# Substitutions in a nanobody against a GIY-YIG domain-containing protein

Our target is a GIY-YIG domain-containing protein from Alphaproteobacteria.

Target sequence: MREPEWLAKAEQIARCFRATTKNQRGALHSVYVVLLHDPAKAGRWGLYVGQTSRDPDWRFDQHKTGYKASGAVKRFGVRLLPHLVDHLNPMMQWESLEIEAALANALHDGGVAWVEGGH

Starting nanobody, numbered sequentially rather than by an antibody scheme: QLQLVETGGGLVKPGGSLRLSCVVSGFTVSSYFMAWVRQAPGKELEWVSDINPDGDIIYYADSVKGRFTISTDNAKNTLYLQMSSLKPEDTAVYYCARPAVENGVARIYWGQGTQVTVSS

Predicted structure:
Amino acid sequence: MREPEWLAKAEQIARCFRATTKNQRGALHSVYVVLLHDPAKAGRWGLYVGQTSRDPDWRFDQHKTGYKASGAVKRFGVRLLPHLVDHLNPMMQWESLEIEAALANALHDGGVAWVEGGH
Amino acid sequence: QLQLVETGGGLVKPGGSLRLSCVVSGFTVSSYFMAWVRQAPGKELEWVSDINPDGDIIYYADSVKGRFTISTDNAKNTLYLQMSSLKPEDTAVYYCARPAVENGVARIYWGQGTQVTVSS
Repeated sequence: MREPEWLAKAEQIARCFRATTKNQRGALHSVYVVLLHDPAKAGRWGLYVGQTSRDPDWRFDQHKTGYKASGAVKRFGVRLLPHLVDHLNPMMQWESLEIEAALANALHDGGVAWVEGGH
Repeated sequence: QLQLVETGGGLVKPGGSLRLSCVVSGFTVSSYFMAWVRQAPGKELEWVSDINPDGDIIYYADSVKGRFTISTDNAKNTLYLQMSSLKPEDTAVYYCARPAVENGVARIYWGQGTQVTVSS
């Protein structure tokens, strides 16, 4: 199954973000991005942007079980895309929330039609 | 023009209390994360506390948790830091700050700071 060509652009957008609180004392939060696929809608692809105080891999697994989950990630989540955001993590909570929202908006404005999360 | 003005610093004995105030103009405190950041002599900046626009997401550094309380008074457009059980290691210049992410990068507006000295 061929993943969307716009992933390269999404990576470029995300790689332009910077976290000024990276690795500071109290920097316990991570931003993460999940690749979404809805096979029923002509194989539509999307992205979910989230933040967590936990390990992103653990948080993704939590979503897939349905516990405190995004319905989009539970139903359509394929895998994390750590290379988009690993340069940002970990950061302080205030910055993770600001970047979560700003990144979701930037991805949508950059042409990703289906973006979930961002709050 | 954005302006953040800290007051309430001073000399206090260990175990004492102070309340810092930050009066804000040029923007509304309830629209942004607001923060207190301190710098002790010869040390790097330490992020002491922050509070989100709604007042329901609050951070405290481990070194101050249980002793300091951040709050806002939206009617006065003012941020507070109530400090109690003060220790000599709390001696620092305390800055009010408004952090935000703009164009993928944090931009922080700072006050001029207020000195807190905890000494016998």

Every structure and outcome here is a computed prediction, and none comes from an experiment.

1. Following F33W and I57V, predicted binding is reduced. In the parent, our best design so far, CDR1's Phe33 rests on target Trp94 and Leu97, and CDR2's Ile57 on target Gln93 and Leu97. The mutant cannot be placed reliably on the target, and we cannot tell which substitution is responsible.

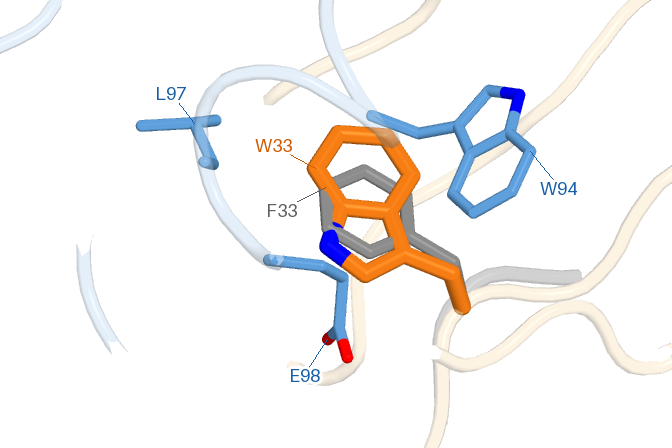
Binder F33W near target Trp94, Leu97 and Glu98, with the old side chain gray, the new one orange and target residues blue. In every panel, a dashed line is a polar contact in that particular model; some don't hold up in repeat predictions, and the text doesn't count them.

2. It seems from the prediction that the D50A mutant binds less strongly than the parent. Asp50, in CDR2, lies against target Trp94, and with alanine no dependable binding arrangement emerges. A methyl group may be too small, or lack a polarity the site needs. We keep aspartate.

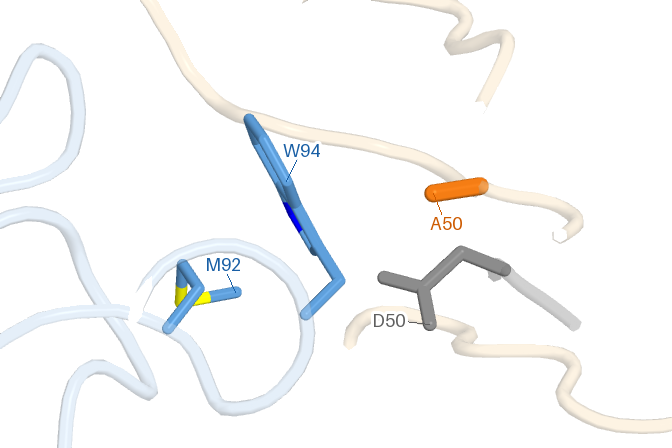
Binder D50A beside target Met92 and Trp94.

3. The mutant with V101L and A106S, both in CDR3, is expected to show stronger binding than the parent. Leucine keeps valine's contacts with target Glu98 and Ile99. Where alanine leans on target Thr20, serine offers a hydrogen bond to target Glu95. Either fuller packing or the new hydroxyl could explain the gain, and both substitutions go forward.

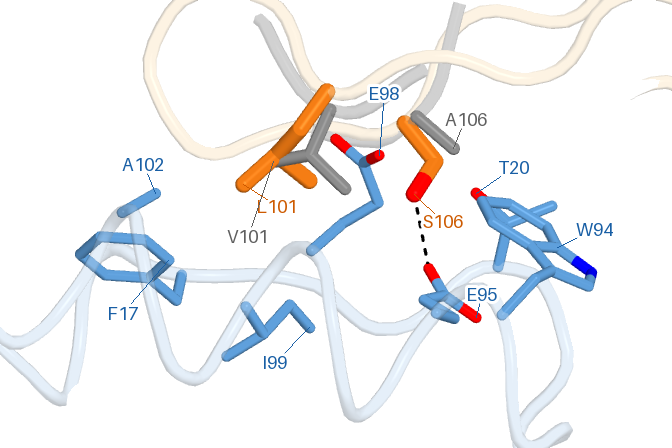
Binder V101L and A106S amid target residues including Thr20, Glu95, Glu98 and Ile99.

4. The F33Y mutant is predicted to engage the target far less strongly than the parent does. The binder's Phe33 contacts target Trp94 and Leu97, yet one added hydroxyl leaves the whole complex uncertain. This suggests a closely fitted site, and the parent stands.

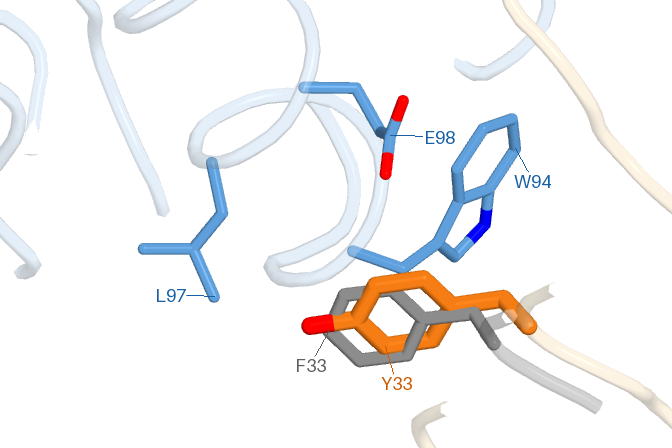
Binder F33Y beside target Trp94, Leu97 and Glu98.

5. The G104F mutant's predicted grip on the target is far tighter than before. This CDR3 position retains its backbone-to-backbone hydrogen bond with target Arg18, while the new ring settles against target Cys16 and Phe17, probably burying nonpolar surface that glycine leaves bare. Binder Leu101 also gains a backbone hydrogen bond to target Glu98. This mutant becomes the parent.

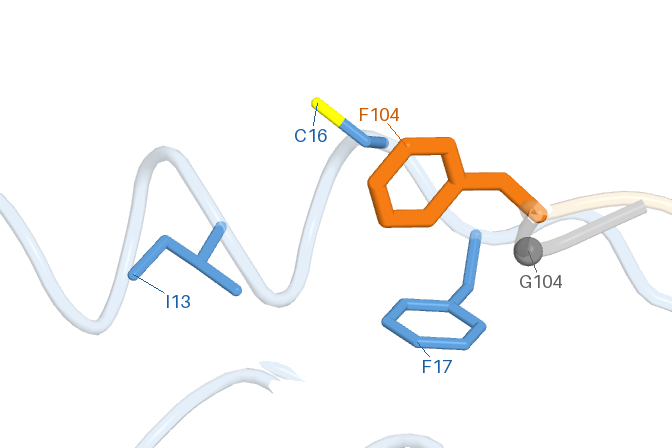
Binder G104F beside target Ile13, Cys16 and Phe17.

6. For P99F, the computed call is far worse. Proline and phenylalanine both touch target Trp94 from CDR3, and binder Phe33 and Ser106 even add packing. But binder Leu101 loses its packing and hydrogen bond with target Glu98. Perhaps the compact, rigid proline holds the loop in shape. We retain it.

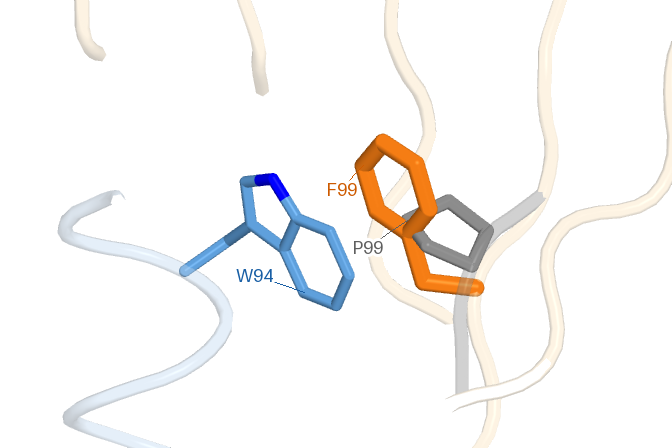
Binder P99F beside target Trp94.

7. Following I57T and F104G, predicted binding is greatly reduced. In the parent, Ile57 meets target Leu97 and Phe104 covers target Cys16 and Phe17, whereas the mutant has no trustworthy placement. Undoing the earlier gain at binder position 104 likely matters, though the polar threonine may add to the loss. Neither is kept.

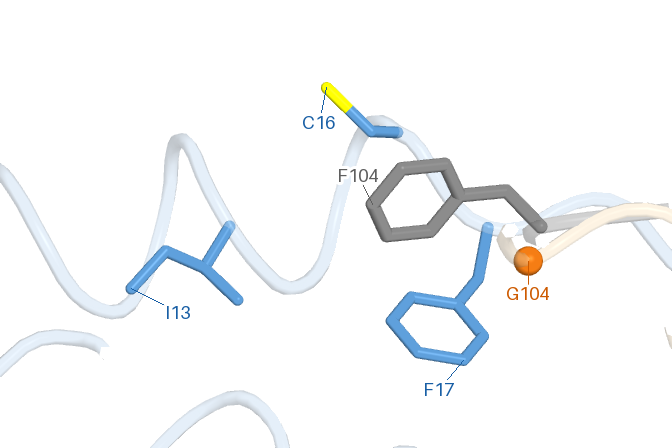
Binder F104G beside target Ile13, Cys16 and Phe17.

8. It seems that the D50L mutant, as modelled, binds far less strongly than the parent. The contact between binder Asp50 and target Trp94 gives way to an unresolved interface. Leucine is roughly aspartate's shape, so the charge or polarity may be important even beside an aromatic ring.

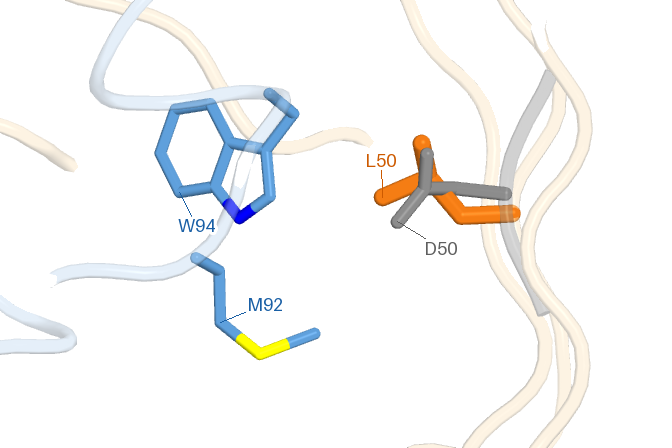
Binder D50L beside target Met92 and Trp94.

9. The mutant with F33M and D50V is expected to show far weaker binding than the parent. Both original residues touch target Trp94, and without them the nanobody finds no convincing position. An aromatic ring and a carboxylate vanish together, so we cannot separate their effects.

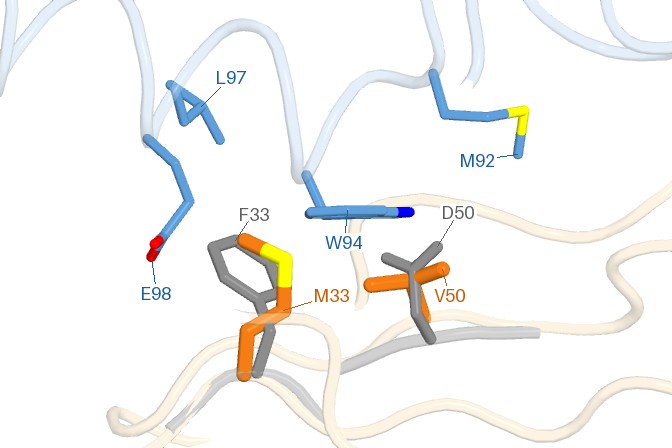
Binder F33M and D50V, overlaid on the parent's pose, near target Met92, Trp94, Leu97 and Glu98.

10. The mutant with D50L and F104M is predicted to engage the target far less strongly than the parent does. Its placement is too uncertain to trace the old contacts with target Trp94, Cys16, Phe17 and Arg18. Since D50L alone already costs a great deal, we learn little about methionine.

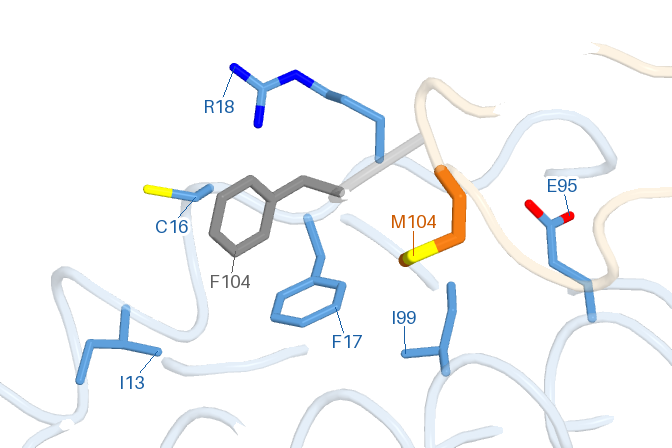
Binder F104M, overlaid on the parent's pose, near target residues including Cys16, Phe17 and Arg18.

11. With Y59L and S106L, the modelled grip is far looser than before. In the parent, CDR2's Tyr59 lies on target Met92, while binder Ser106 touches target Trp94 and hydrogen-bonds to Glu95 and, through the backbone, Thr20. The mutant yields no reliable complex. Losing either the aromatic ring or the small polar side chain could be responsible.

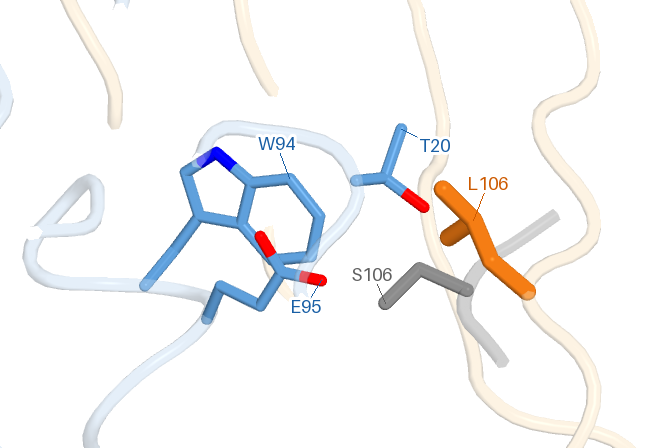
Binder S106L, overlaid on the parent's pose, near target Thr20, Trp94 and Glu95.

12. For S106Y, the computed call is far worse. Tyrosine keeps the contacts with target Thr20 and Trp94, reaches Glu98 and Ile99, and hydrogen-bonds to Glu98, but gives up serine's bond to Glu95. The nanobody shifts: its Leu101 lets go of target Glu98, and its framework Trp47 loses a hydrogen bond to target Gln24. The large ring apparently makes contacts at the expense of existing ones.

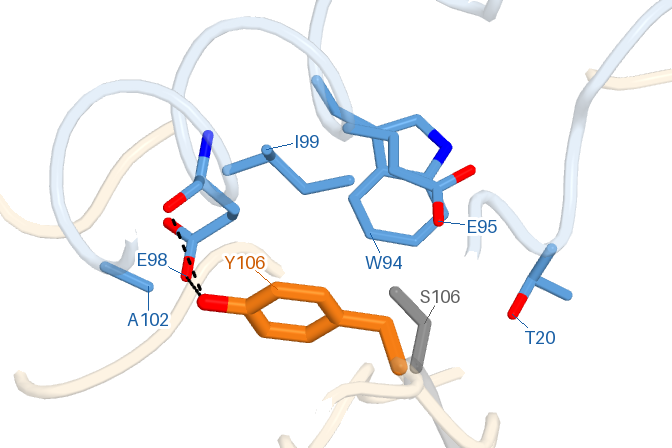
Binder S106Y amid target residues including Trp94, Glu95, Glu98 and Ile99.

13. Following F33L, predicted binding is sharply reduced. Leucine preserves the hydrophobic character of binder Phe33, yet gives no settled arrangement on the target. We can infer that hydrophobicity alone is insufficient, and that target Trp94 and Leu97 suit phenylalanine's particular size and flat shape.

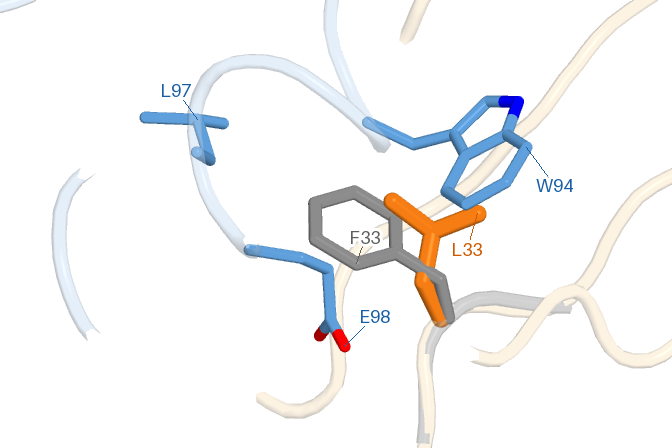
Binder F33L, overlaid on the parent's pose, near target Trp94, Leu97 and Glu98.

14. It seems from the prediction that the L101K mutant binds far less strongly than the parent. Binder Leu101 nestles against target Glu98 and Ile99. We might imagine lysine pairing with that glutamate, but no credible complex appears. The site probably favors branched, nonpolar packing over a complementary charge.

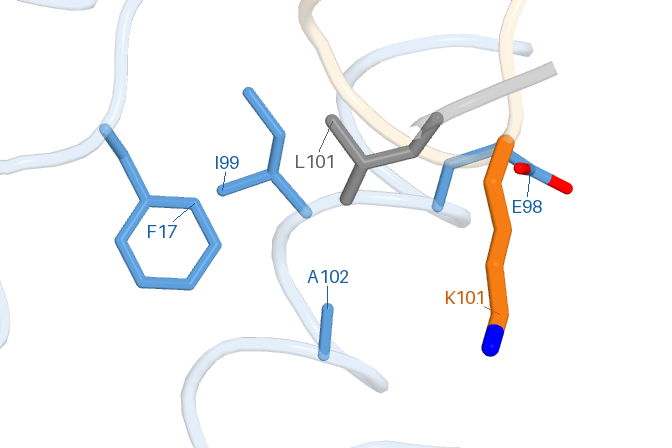
Binder L101K, overlaid on the parent's pose, near target Phe17, Glu98, Ile99 and Ala102.

15. The P99Y mutant is expected to show far weaker binding than the parent. Binder Pro99 sits against target Trp94, whereas the tyrosine version cannot be positioned with confidence. As with phenylalanine, extra bulk or the loss of proline's backbone constraint may disturb CDR3.

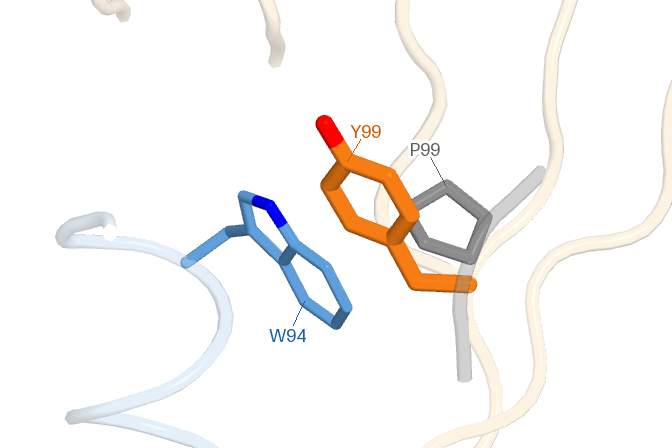
Binder P99Y beside target Trp94.

16. The mutant with F33V and F104Y is predicted to engage the target far less strongly than the parent does. The original rings cover target Trp94 and Leu97, and Cys16 and Phe17, respectively; the new contacts cannot be assigned. The sensitivity of binder position 33 makes valine a suspect, but tyrosine's own effect is unknown.

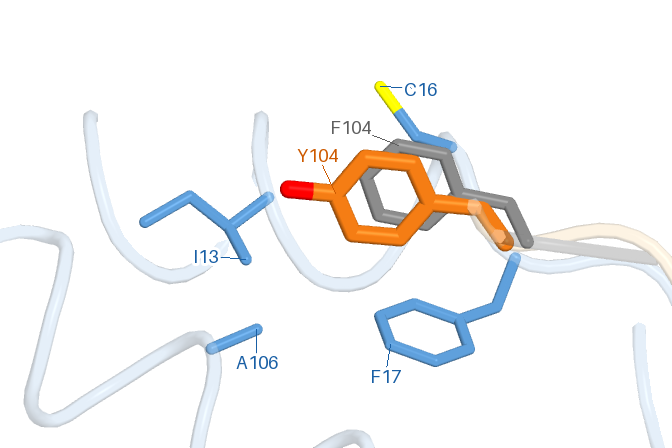
Binder F104Y near the target's Ile13, Cys16, Phe17 and Ala106.

17. The N103G mutant's predicted grip is tighter than before. Asparagine and glycine at this CDR3 position both merely graze target Phe17, so the contacts do not explain the gain. Glycine may allow a more comfortable backbone turn next to binder Phe104. We take this mutant as the parent.

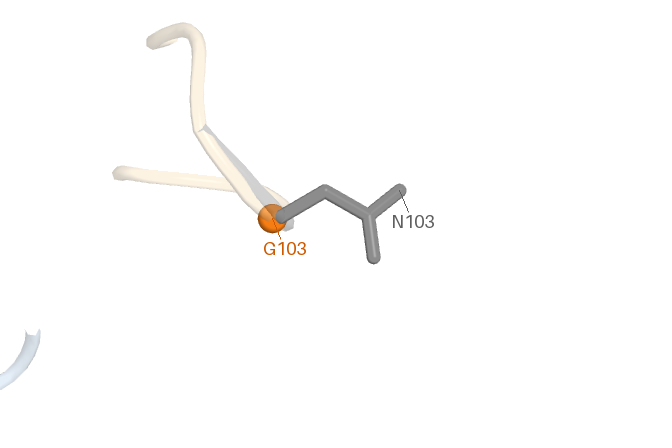
Binder N103G, with no target residue near enough to be drawn.

18. For S106F, the computed call is far worse. The ring spreads over target Trp94, Glu95, Glu98 and Ile99, and the backbone bond to Thr20 survives, but the hydrogen bond to Glu95 goes. Binder Leu101 also loses its hold on target Phe17 and Glu98. As with tyrosine, bulk here appears to displace a useful neighbor, so serine stays.

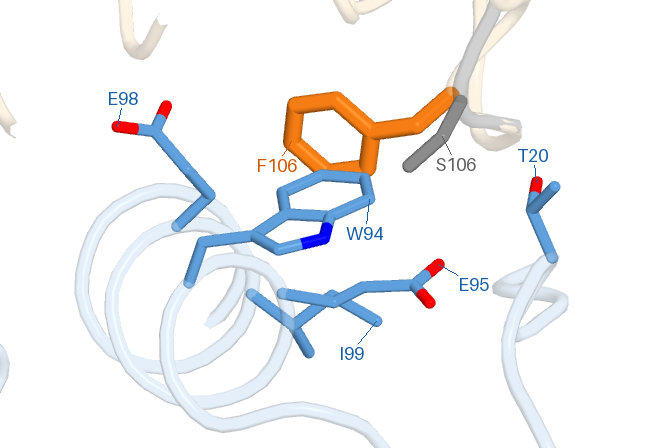
Binder S106F amid target Thr20, Trp94, Glu95, Glu98 and Ile99.

19. Following F104L, predicted binding is reduced. Leucine still touches target Cys16 and Phe17 and keeps the backbone bond with Arg18, but binder Leu101 no longer reaches target Phe17. The aromatic ring probably fills this patch more completely, and we keep it.

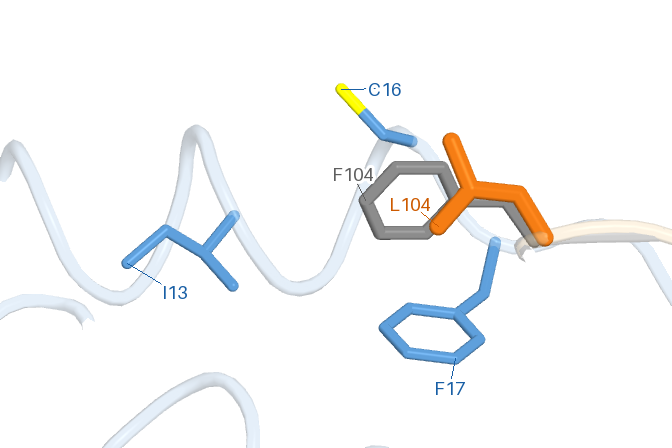
Binder F104L beside target Ile13, Cys16 and Phe17.

The best design overall is mutant 17, which carries V101L, N103G, G104F and A106S. It is predicted to bind far better than the starting nanobody, and its interface is modelled with confidence.

Final sequence: QLQLVETGGGLVKPGGSLRLSCVVSGFTVSSYFMAWVRQAPGKELEWVSDINPDGDIIYYADSVKGRFTISTDNAKNTLYLQMSSLKPEDTAVYYCARPALEGFVSRIYWGQGTQVTVSS

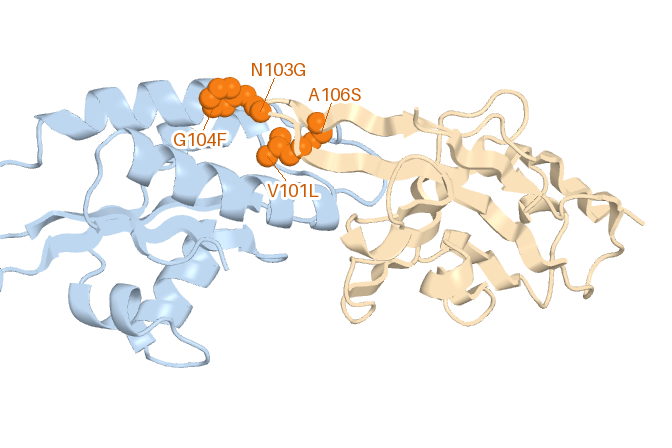
The whole final complex, with the target pale blue, the binder pale orange and side chains that differ from the start as orange spheres.

So what does this target want from a binder? The predictions favor a close fit around target Trp94, supplied by binder Phe33, Trp47, Asp50, Pro99 and Ser106. They prefer a plain phenyl ring at 33, aspartate over nonpolar side chains at 50, and compact proline over aromatics at 99. Around this core, binder Ile57 meets target Leu97, binder Tyr59 meets target Met92, and framework Glu46 forms a salt bridge with target Arg25, though no mutant isolates their contributions.

Along the binder's CDR3, the predictions favor a branched nonpolar residue at 101, glycine at 103 and a small hydrogen-bond donor at 106, facing target Glu95. The largest gain comes from phenylalanine at 104, covering target Cys16 and Phe17 while its backbone pairs with target Arg18. They advise against lysine at 101 and against large rings at 99 or 106, which can add contacts while costing binder Leu101 its hold on target Glu98.